# Mutating a minibinder against a Pseudomonadota toxin

A methionine at the end of a short helical turn sat in the middle of the site on this target, a toxin from Pseudomonadota. Around it lay a second methionine, a valine, two histidines and several charged side chains.

Target sequence: MSGFSVSKAAYADIRGIASNTQKTWGIERRRRYLDGLNEKFEVLARMPEMSHERQDFVPPVRISHYEKHLIIYAHHGDGGILIIRVLHQNMDVTSQLSS

Starting minibinder: MNKMIEIAKQEAEYLKEPEELLSFIKGFIKYFRKTGKEEELKEAEKAYEEFKKAIKDKKDKEKFIKELEEKAKENEGSLLSALYEALKKYLESQ

Predicted starting complex, target first:
Amino acid sequence: MSGFSVSKAAYADIRGIASNTQKTWGIERRRRYLDGLNEKFEVLARMPEMSHERQDFVPPVRISHYEKHLIIYAHHGDGGILIIRVLHQNMDVTSQLSS
Amino acid sequence: MNKMIEIAKQEAEYLKEPEELLSFIKGFIKYFRKTGKEEELKEAEKAYEEFKKAIKDKKDKEKFIKELEEKAKENEGSLLSALYEALKKYLESQ
């Protein structure tokens, strides 16, 4: 399990997205979405600095994009990253993380 | 391998301010230093300084764009190509 971990909240985010994707576009689109998302997480784990760091959160977070969603992540103390949330791009990140 | 290059190019399309591009270049510098890629590190450091000039002067911008195009082709298949293409695309949009 090198590279990245997924928070409970991020896991729930992903499950909701996957369910909606399958409902709207079918199982094959769901598979491609999830494969691509996992691939993105692996790349971010290898080069976490690729995305902009938001200093207005404590601790600071980085935001990356995948399709219509934002990947909120941060460095984990063991040299990997933690996927904190996966939010739709039209959501207010501050309100989603402050709650 | 080439997924990392593809994703880096995609990330760059969301960068709007020059400071974000400078931070993006620093991400490559940190990565190349961490992975012992000394030649790539030197190229990324050079790109950082040239980008700072390019955002302040039209002549420097036009010169750098031409260099970026050439270097992207010379470094096809490497992570440097993603960096060069991202900077070129940004500067051309300004």

The binder faced that central residue, Met50, and its neighbours with helices 1 and 2. All structures and changes in binding described here came from computation, not experiment. Each variant was made from the current lead, the best design up to that point.

## Variant 1: Thr55

Threonine in place of Ile55 was predicted to improve binding, and this variant became the current lead. Neither side chain, in binder helix 3, made steady contact with the target. Elsewhere, binder Ser23 gained a hydrogen bond to the backbone of target Glu49 and a contact with target His52, so any benefit was probably indirect.

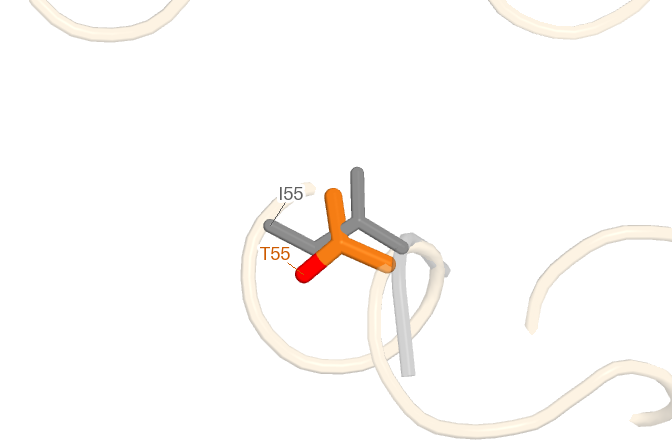
Threonine (orange) in place of Ile55 (gray), with no target residue, blue in these close-ups, near enough to be drawn. Throughout, dashed lines are the polar contacts of just the one model drawn; a bond that most other predictions lack is treated as absent in the text.

## Variant 2: Tyr19, Trp27 and Ala28

Tyrosine in place of Glu19, tryptophan in place of Gly27 and alanine in place of Phe28 were predicted to impair binding severely. Along helix 2, Tyr19 still met target His52, and Trp27 lay against target Met47, Glu49 and Met50, which glycine had only grazed. However, Ala28 lost its contact with Met47, and binder Ser23 lost its hydrogen bond. Tryptophan may have crowded a close approach, though no mutation was tested alone.

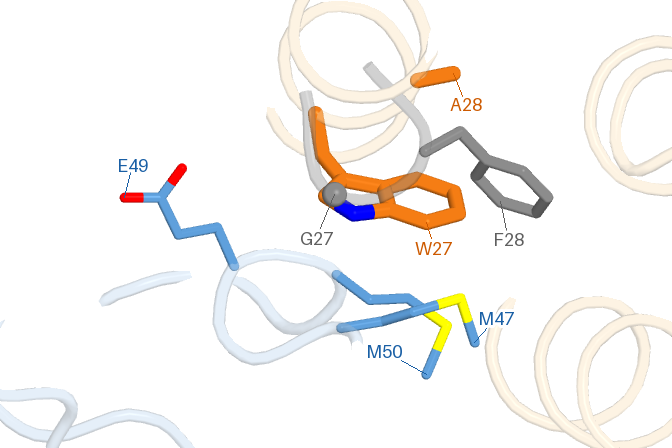
Tryptophan in place of Gly27 and alanine in place of Phe28, beside target Met47, Glu49 and Met50.

## Variant 3: Asp11 and Arg20

Aspartate in place of Glu11, with arginine in place of Glu20, was predicted to impair binding greatly. From helix 1, Glu11 had formed a salt bridge with target Lys40, rested on Met50 and hydrogen-bonded to Ser51 and Ser64. Aspartate, one carbon shorter, kept only the salt bridge. Since Arg20 still contacted target His52, lost reach at position 11 seemed the likelier cause.

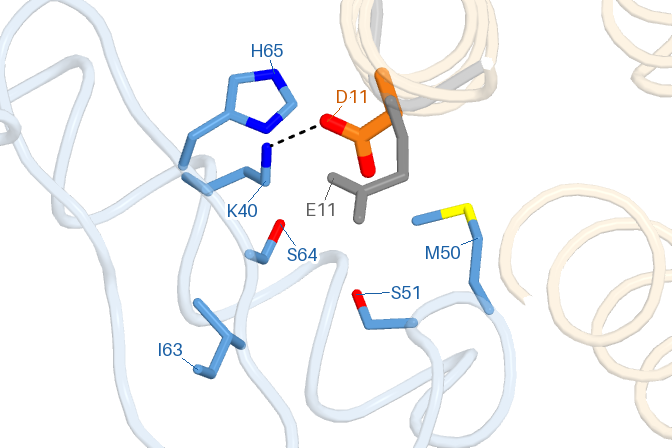
Aspartate in place of Glu11, near target Lys40, Met50, Ser51 and Ser64.

## Variant 4: Asp20, Met24 and Ile55

This variant put aspartate in place of Glu20, methionine in place of Phe24 and isoleucine in place of Thr55, and was predicted to impair binding. Asp20 only brushed target His52, while Met24 gave up the ring's packing against target Met50. Looser helix 2 contacts may have mattered, but so may reversing the earlier mutation at position 55.

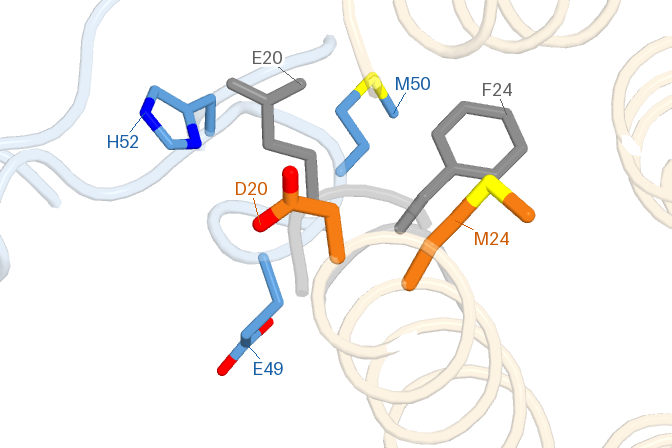
Methionine in place of Phe24 and aspartate in place of Glu20, with target Glu49, Met50 and His52.

## Variant 5: Thr17

Threonine in place of Glu17 left predicted binding about the same and was not kept. Neither residue at this binder loop position made a lasting target contact.

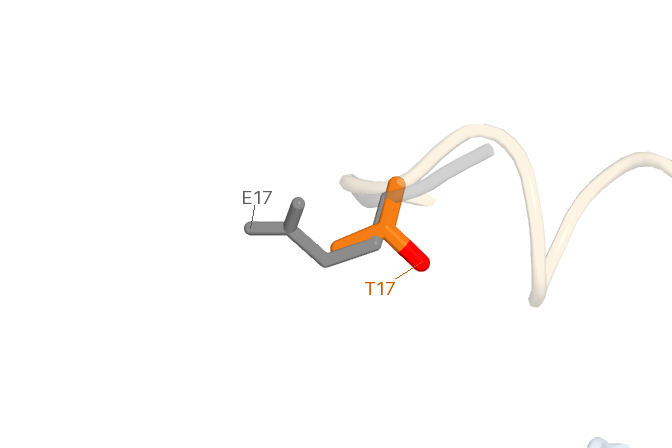
Threonine in place of Glu17, with no target residue close enough to show.

## Variant 6: Leu28

With leucine in place of Phe28, predicted binding was essentially unchanged, so the current lead stayed. Both side chains rested against target Met47, suggesting that this contact did not require an aromatic ring.

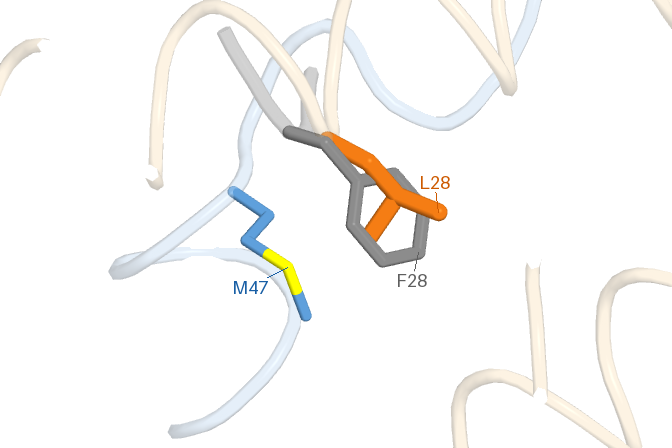
Leucine in place of Phe28, next to target Met47.

## Variant 7: Tyr26, Lys27 and Trp28

Tyrosine in place of Lys26, lysine in place of Gly27 and tryptophan in place of Phe28 were predicted to impair binding sharply. The binder could not be placed reliably, leaving its new contacts unknown. Gly27 had lain close to target Met47, Glu49 and Met50, so crowding was plausible, as in variant 2.

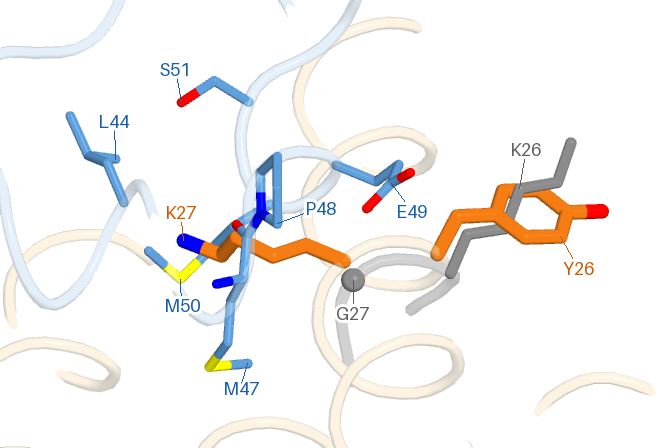
Tyrosine in place of Lys26 and lysine in place of Gly27, overlaid on the earlier pose near target Met47, Glu49 and Met50.

## Variant 8: His14, His28 and Leu30

Together, histidine in place of Tyr14, histidine in place of Phe28 and leucine in place of Lys30 were predicted to improve binding, and all three entered the current lead. They kept their respective target partners, His65, Met47 and Glu49, although Leu30 could not retain lysine's salt bridge to Glu49. That charge pair appeared dispensable, but the contacts did not explain the gain.

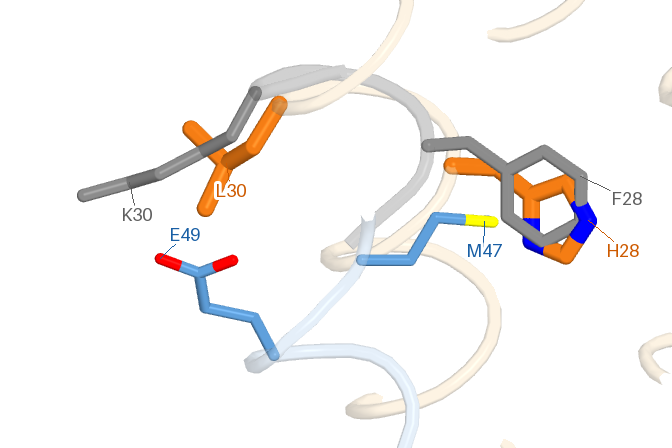
Leucine in place of Lys30 and histidine in place of Phe28, with target Met47 and Glu49.

## Variant 9: Asp8

Aspartate in place of Ala8 was predicted to impair binding. This helix 1 alanine had lightly touched target Met50, and aspartate grazed both Met47 and Met50. A carboxylate is costly to remove from water, and the methionines probably offered little in return. Binder Glu11 also exchanged its hydrogen bond to target Ser51 for one to the His65 backbone.

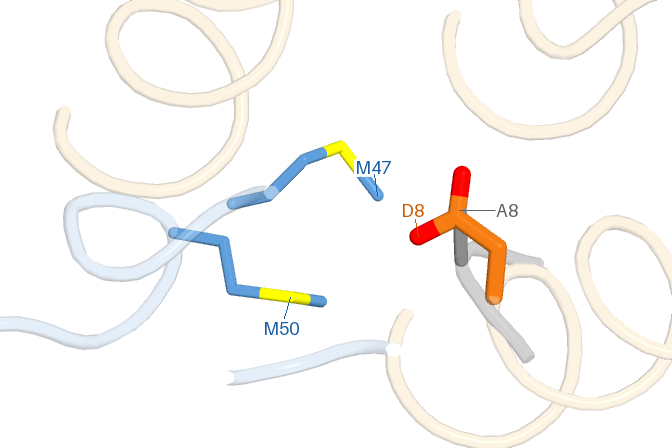
Aspartate in place of Ala8, beside target Met47 and Met50.

## Variant 10: Lys10, Trp24 and Lys49

Lysine in place of Gln10, tryptophan in place of Phe24 and lysine in place of the binder's own Glu49 were predicted to impair binding heavily. Neither lysine site had steady target contacts before or after. Trp24 still lay on target Met50, but binder Ile7, Glu19 and Tyr31 lost contact with target Glu39, His52 and Arg46, respectively. The larger ring may have shifted the binder.

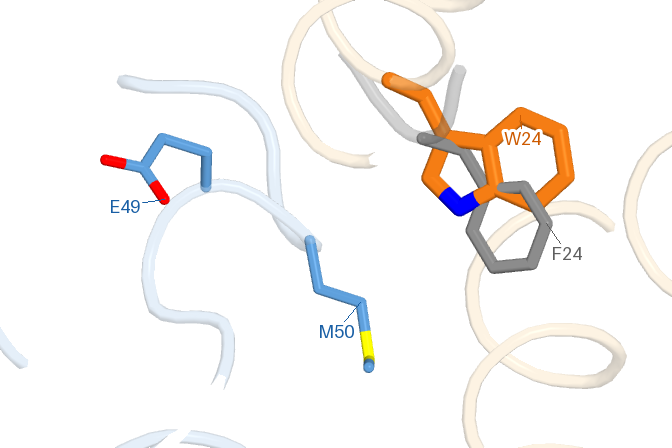
Tryptophan in place of Phe24, near target Glu49 and Met50.

## Variant 11: Arg16, Trp24 and Lys49

Arginine in place of Lys16, again with tryptophan in place of Phe24 and lysine in place of binder Glu49, was also predicted to impair binding severely. Loop position 16 stayed off the interface, Trp24 only skimmed target Met50, and the same three contacts disappeared. Tryptophan was the natural suspect, although it was never separated from Lys49 in helix 3.

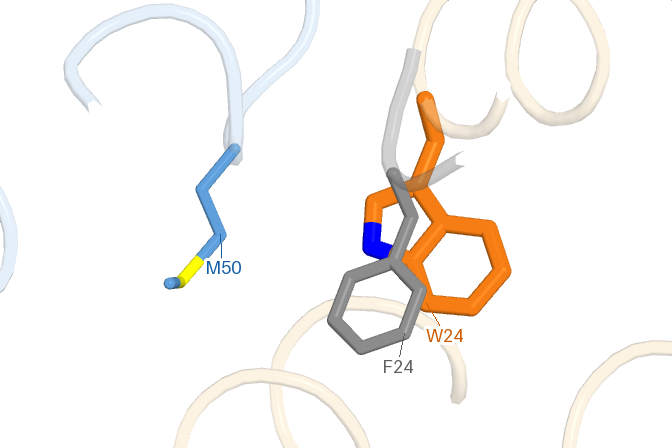
Tryptophan in place of Phe24, with target Met50.

## Variant 12: Asp11, Asp19 and Ala30

Combining aspartate in place of Glu11, aspartate in place of Glu19 and alanine in place of Leu30 was predicted to impair binding greatly. Asp19 kept target His52, but Ala30 lost target Glu49. Asp11 again held only the salt bridge to target Lys40, reinforcing the inference that charge alone was insufficient there.

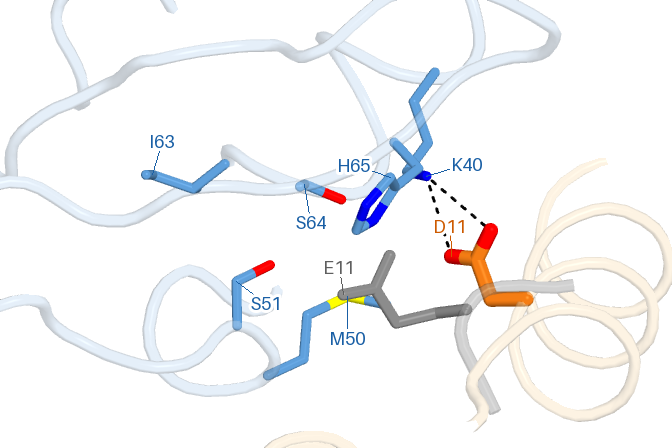
Aspartate in place of Glu11, among target Lys40, Met50, Ser51 and Ser64.

## Variant 13: Leu8 and Asp20

Leucine in place of Ala8, with aspartate in place of Glu20, was predicted to improve binding, and both were carried forward. Where alanine had scarcely reached target Met50, leucine nestled against Val43, Met47 and Met50. Asp20 had a weaker contact with target His52 than glutamate had. Covering the hydrophobic patch was therefore the likelier source of the gain, though leucine was not tested alone.

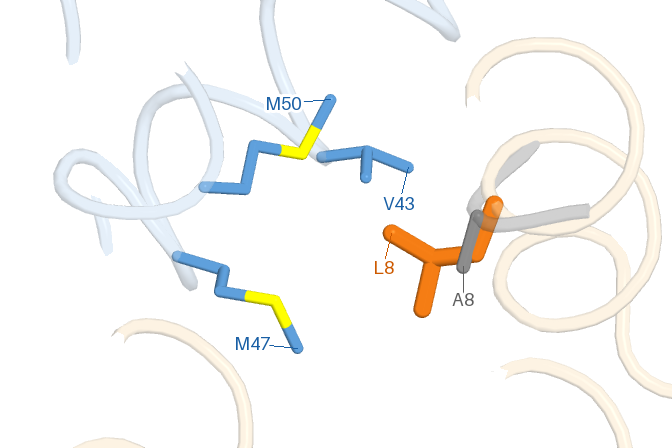
Leucine in place of Ala8, with target Val43, Met47 and Met50.

## Variant 14: Lys2 and Ala25

Lysine in place of Asn2 and alanine in place of Ile25 were predicted to impair binding. Neither binder position engaged the target steadily before or after, so contacts offered no explanation. Trimming Ile25 might have weakened the support for helix 2.

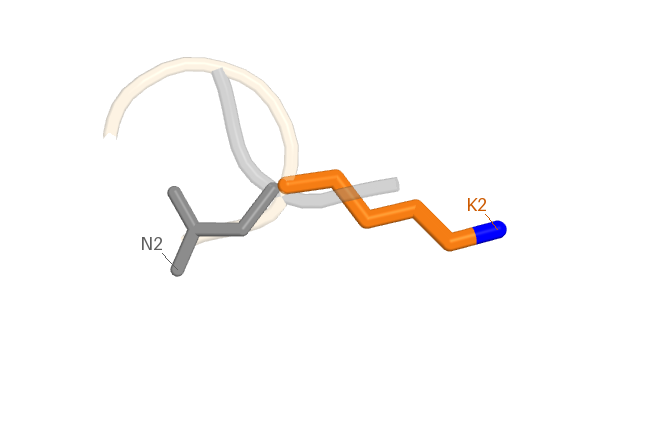
Lysine in place of Asn2, with no target residue near enough to appear.

## Variant 15: Tyr3

Tyrosine in place of Lys3 made little difference to predicted binding and was not adopted. It preserved the contact with target Glu39, and added packing against Val43 and a hydrogen bond to Glu42. Extra contacts at this end of helix 1 thus brought no clear advantage.

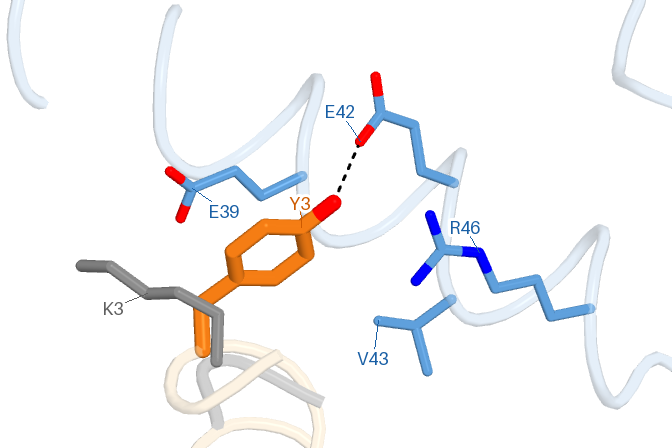
Tyrosine in place of Lys3, near target Glu39, Glu42, Val43 and Arg46.

## Variant 16: Asp4, Gln14 and Phe34

Aspartate in place of Met4, glutamine in place of His14 and phenylalanine in place of Lys34 were predicted to impair binding drastically. No dependable arrangement of the complex emerged. Previously, Met4 had covered target Val43 and Arg46, His14 had met target His65, and Lys34 had hydrogen-bonded to the Arg46 backbone. Placing charge beside valine or removing that hydrogen-bond donor could each have contributed.

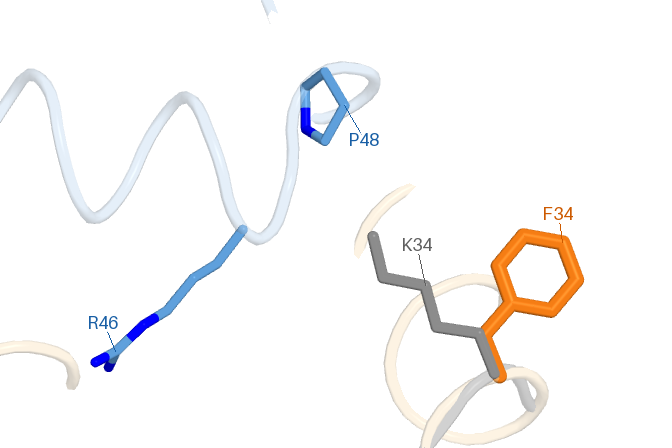
Phenylalanine in place of Lys34, overlaid on the earlier pose beside target Arg46 and Pro48.

## Variant 17: Arg23 and Pro79

Pairing arginine in place of Ser23 with proline in place of Leu79 was predicted to impair binding. Arg23 kept target Ser51 and His52, adding a Met50 contact and a hydrogen bond to the Ser51 backbone, while Pro79 met target Met47 more fully. However, binder Phe24 lost its backbone hydrogen bond with Met50, and binder Glu19 left His52. Those losses, or proline straining helix 5, may have outweighed the additions.

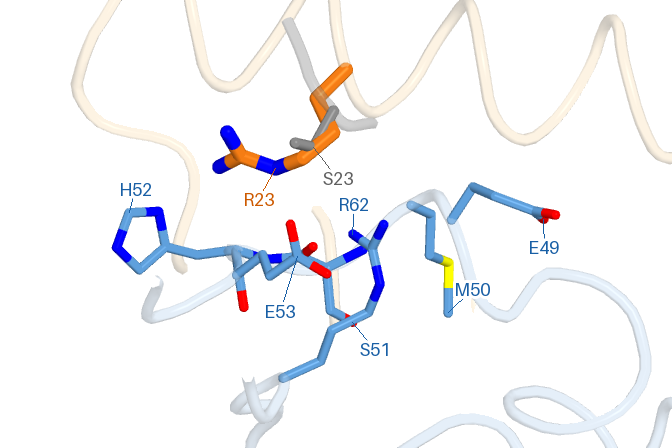
Arginine in place of Ser23, with target Met50, Ser51 and His52.

## Variant 18: Tyr11, Glu20 and Met30

Tyrosine in place of Glu11, glutamate in place of Asp20 and methionine in place of Leu30 were predicted to impair binding severely. Contacts at binder positions 20 and 30 were unchanged. Tyr11 reached target Met50, Ser51 and His65, but lost the Lys40 salt bridge and the hydrogen bonds to Ser64 and the His65 backbone. Reach without charge apparently did not suffice either.

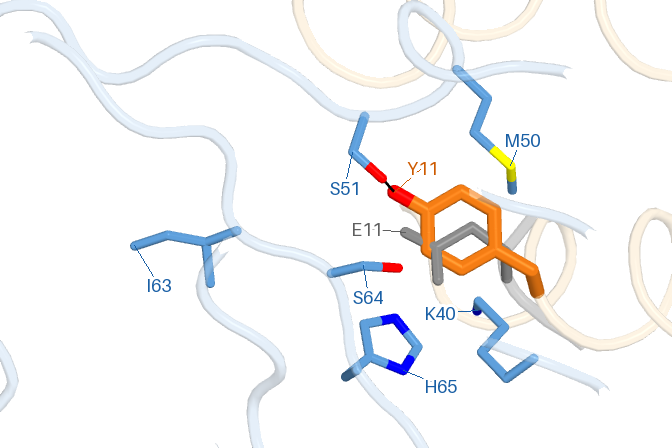
Tyrosine in place of Glu11, near target Lys40, Met50, Ser51, Ser64 and His65.

## The final design

Variant 13 was the best overall, with predicted binding far better than the starting design's and a confidently modelled interface. It carried Leu8, His14, Asp20, His28, Leu30 and Thr55.

Final sequence: MNKMIEILKQEAEHLKEPEDLLSFIKGHILYFRKTGKEEELKEAEKAYEEFKKATKDKKDKEKFIKELEEKAKENEGSLLSALYEALKKYLESQ

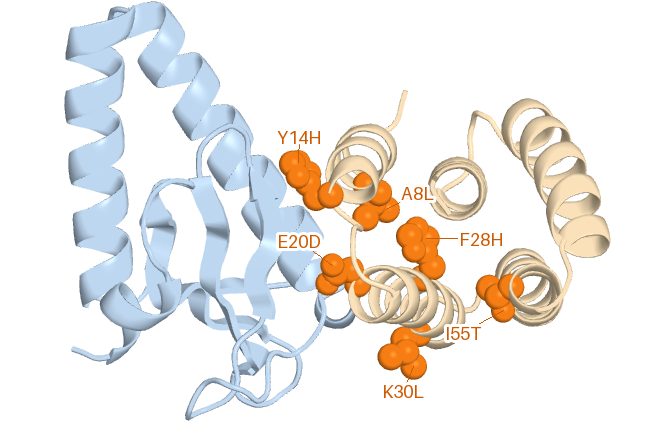
The final complex, with the target pale blue, the binder pale orange and side chains that differ from the start as orange spheres.

## What this target wanted from a binder

The predictions favored hydrophobic cover over target Val43, Met47 and Met50, supplied by binder Met4, Ile7, Leu8 and Tyr31. Beside that patch, they favored glutamate at binder position 11, with both the charge to pair with target Lys40 and the length to reach Ser64 and the His65 backbone. Binder His14 added a ring against His65.

On binder helix 2, the preferred designs kept Phe24 and the tiny Gly27 near target Met50, and a small Ser23 beside target Ser51 and His52. Position 28 accepted phenylalanine, leucine or histidine against target Met47, and position 30 could meet target Glu49 without a positive charge. Away from the interface, threonine was favored over isoleucine at position 55.

The predictions argued against aspartate at binder position 8. With less certainty, because the mutations came in groups, they also argued against shortening or neutralizing Glu11, adding bulk at positions 23, 24 or 27, and putting a negative charge at position 4.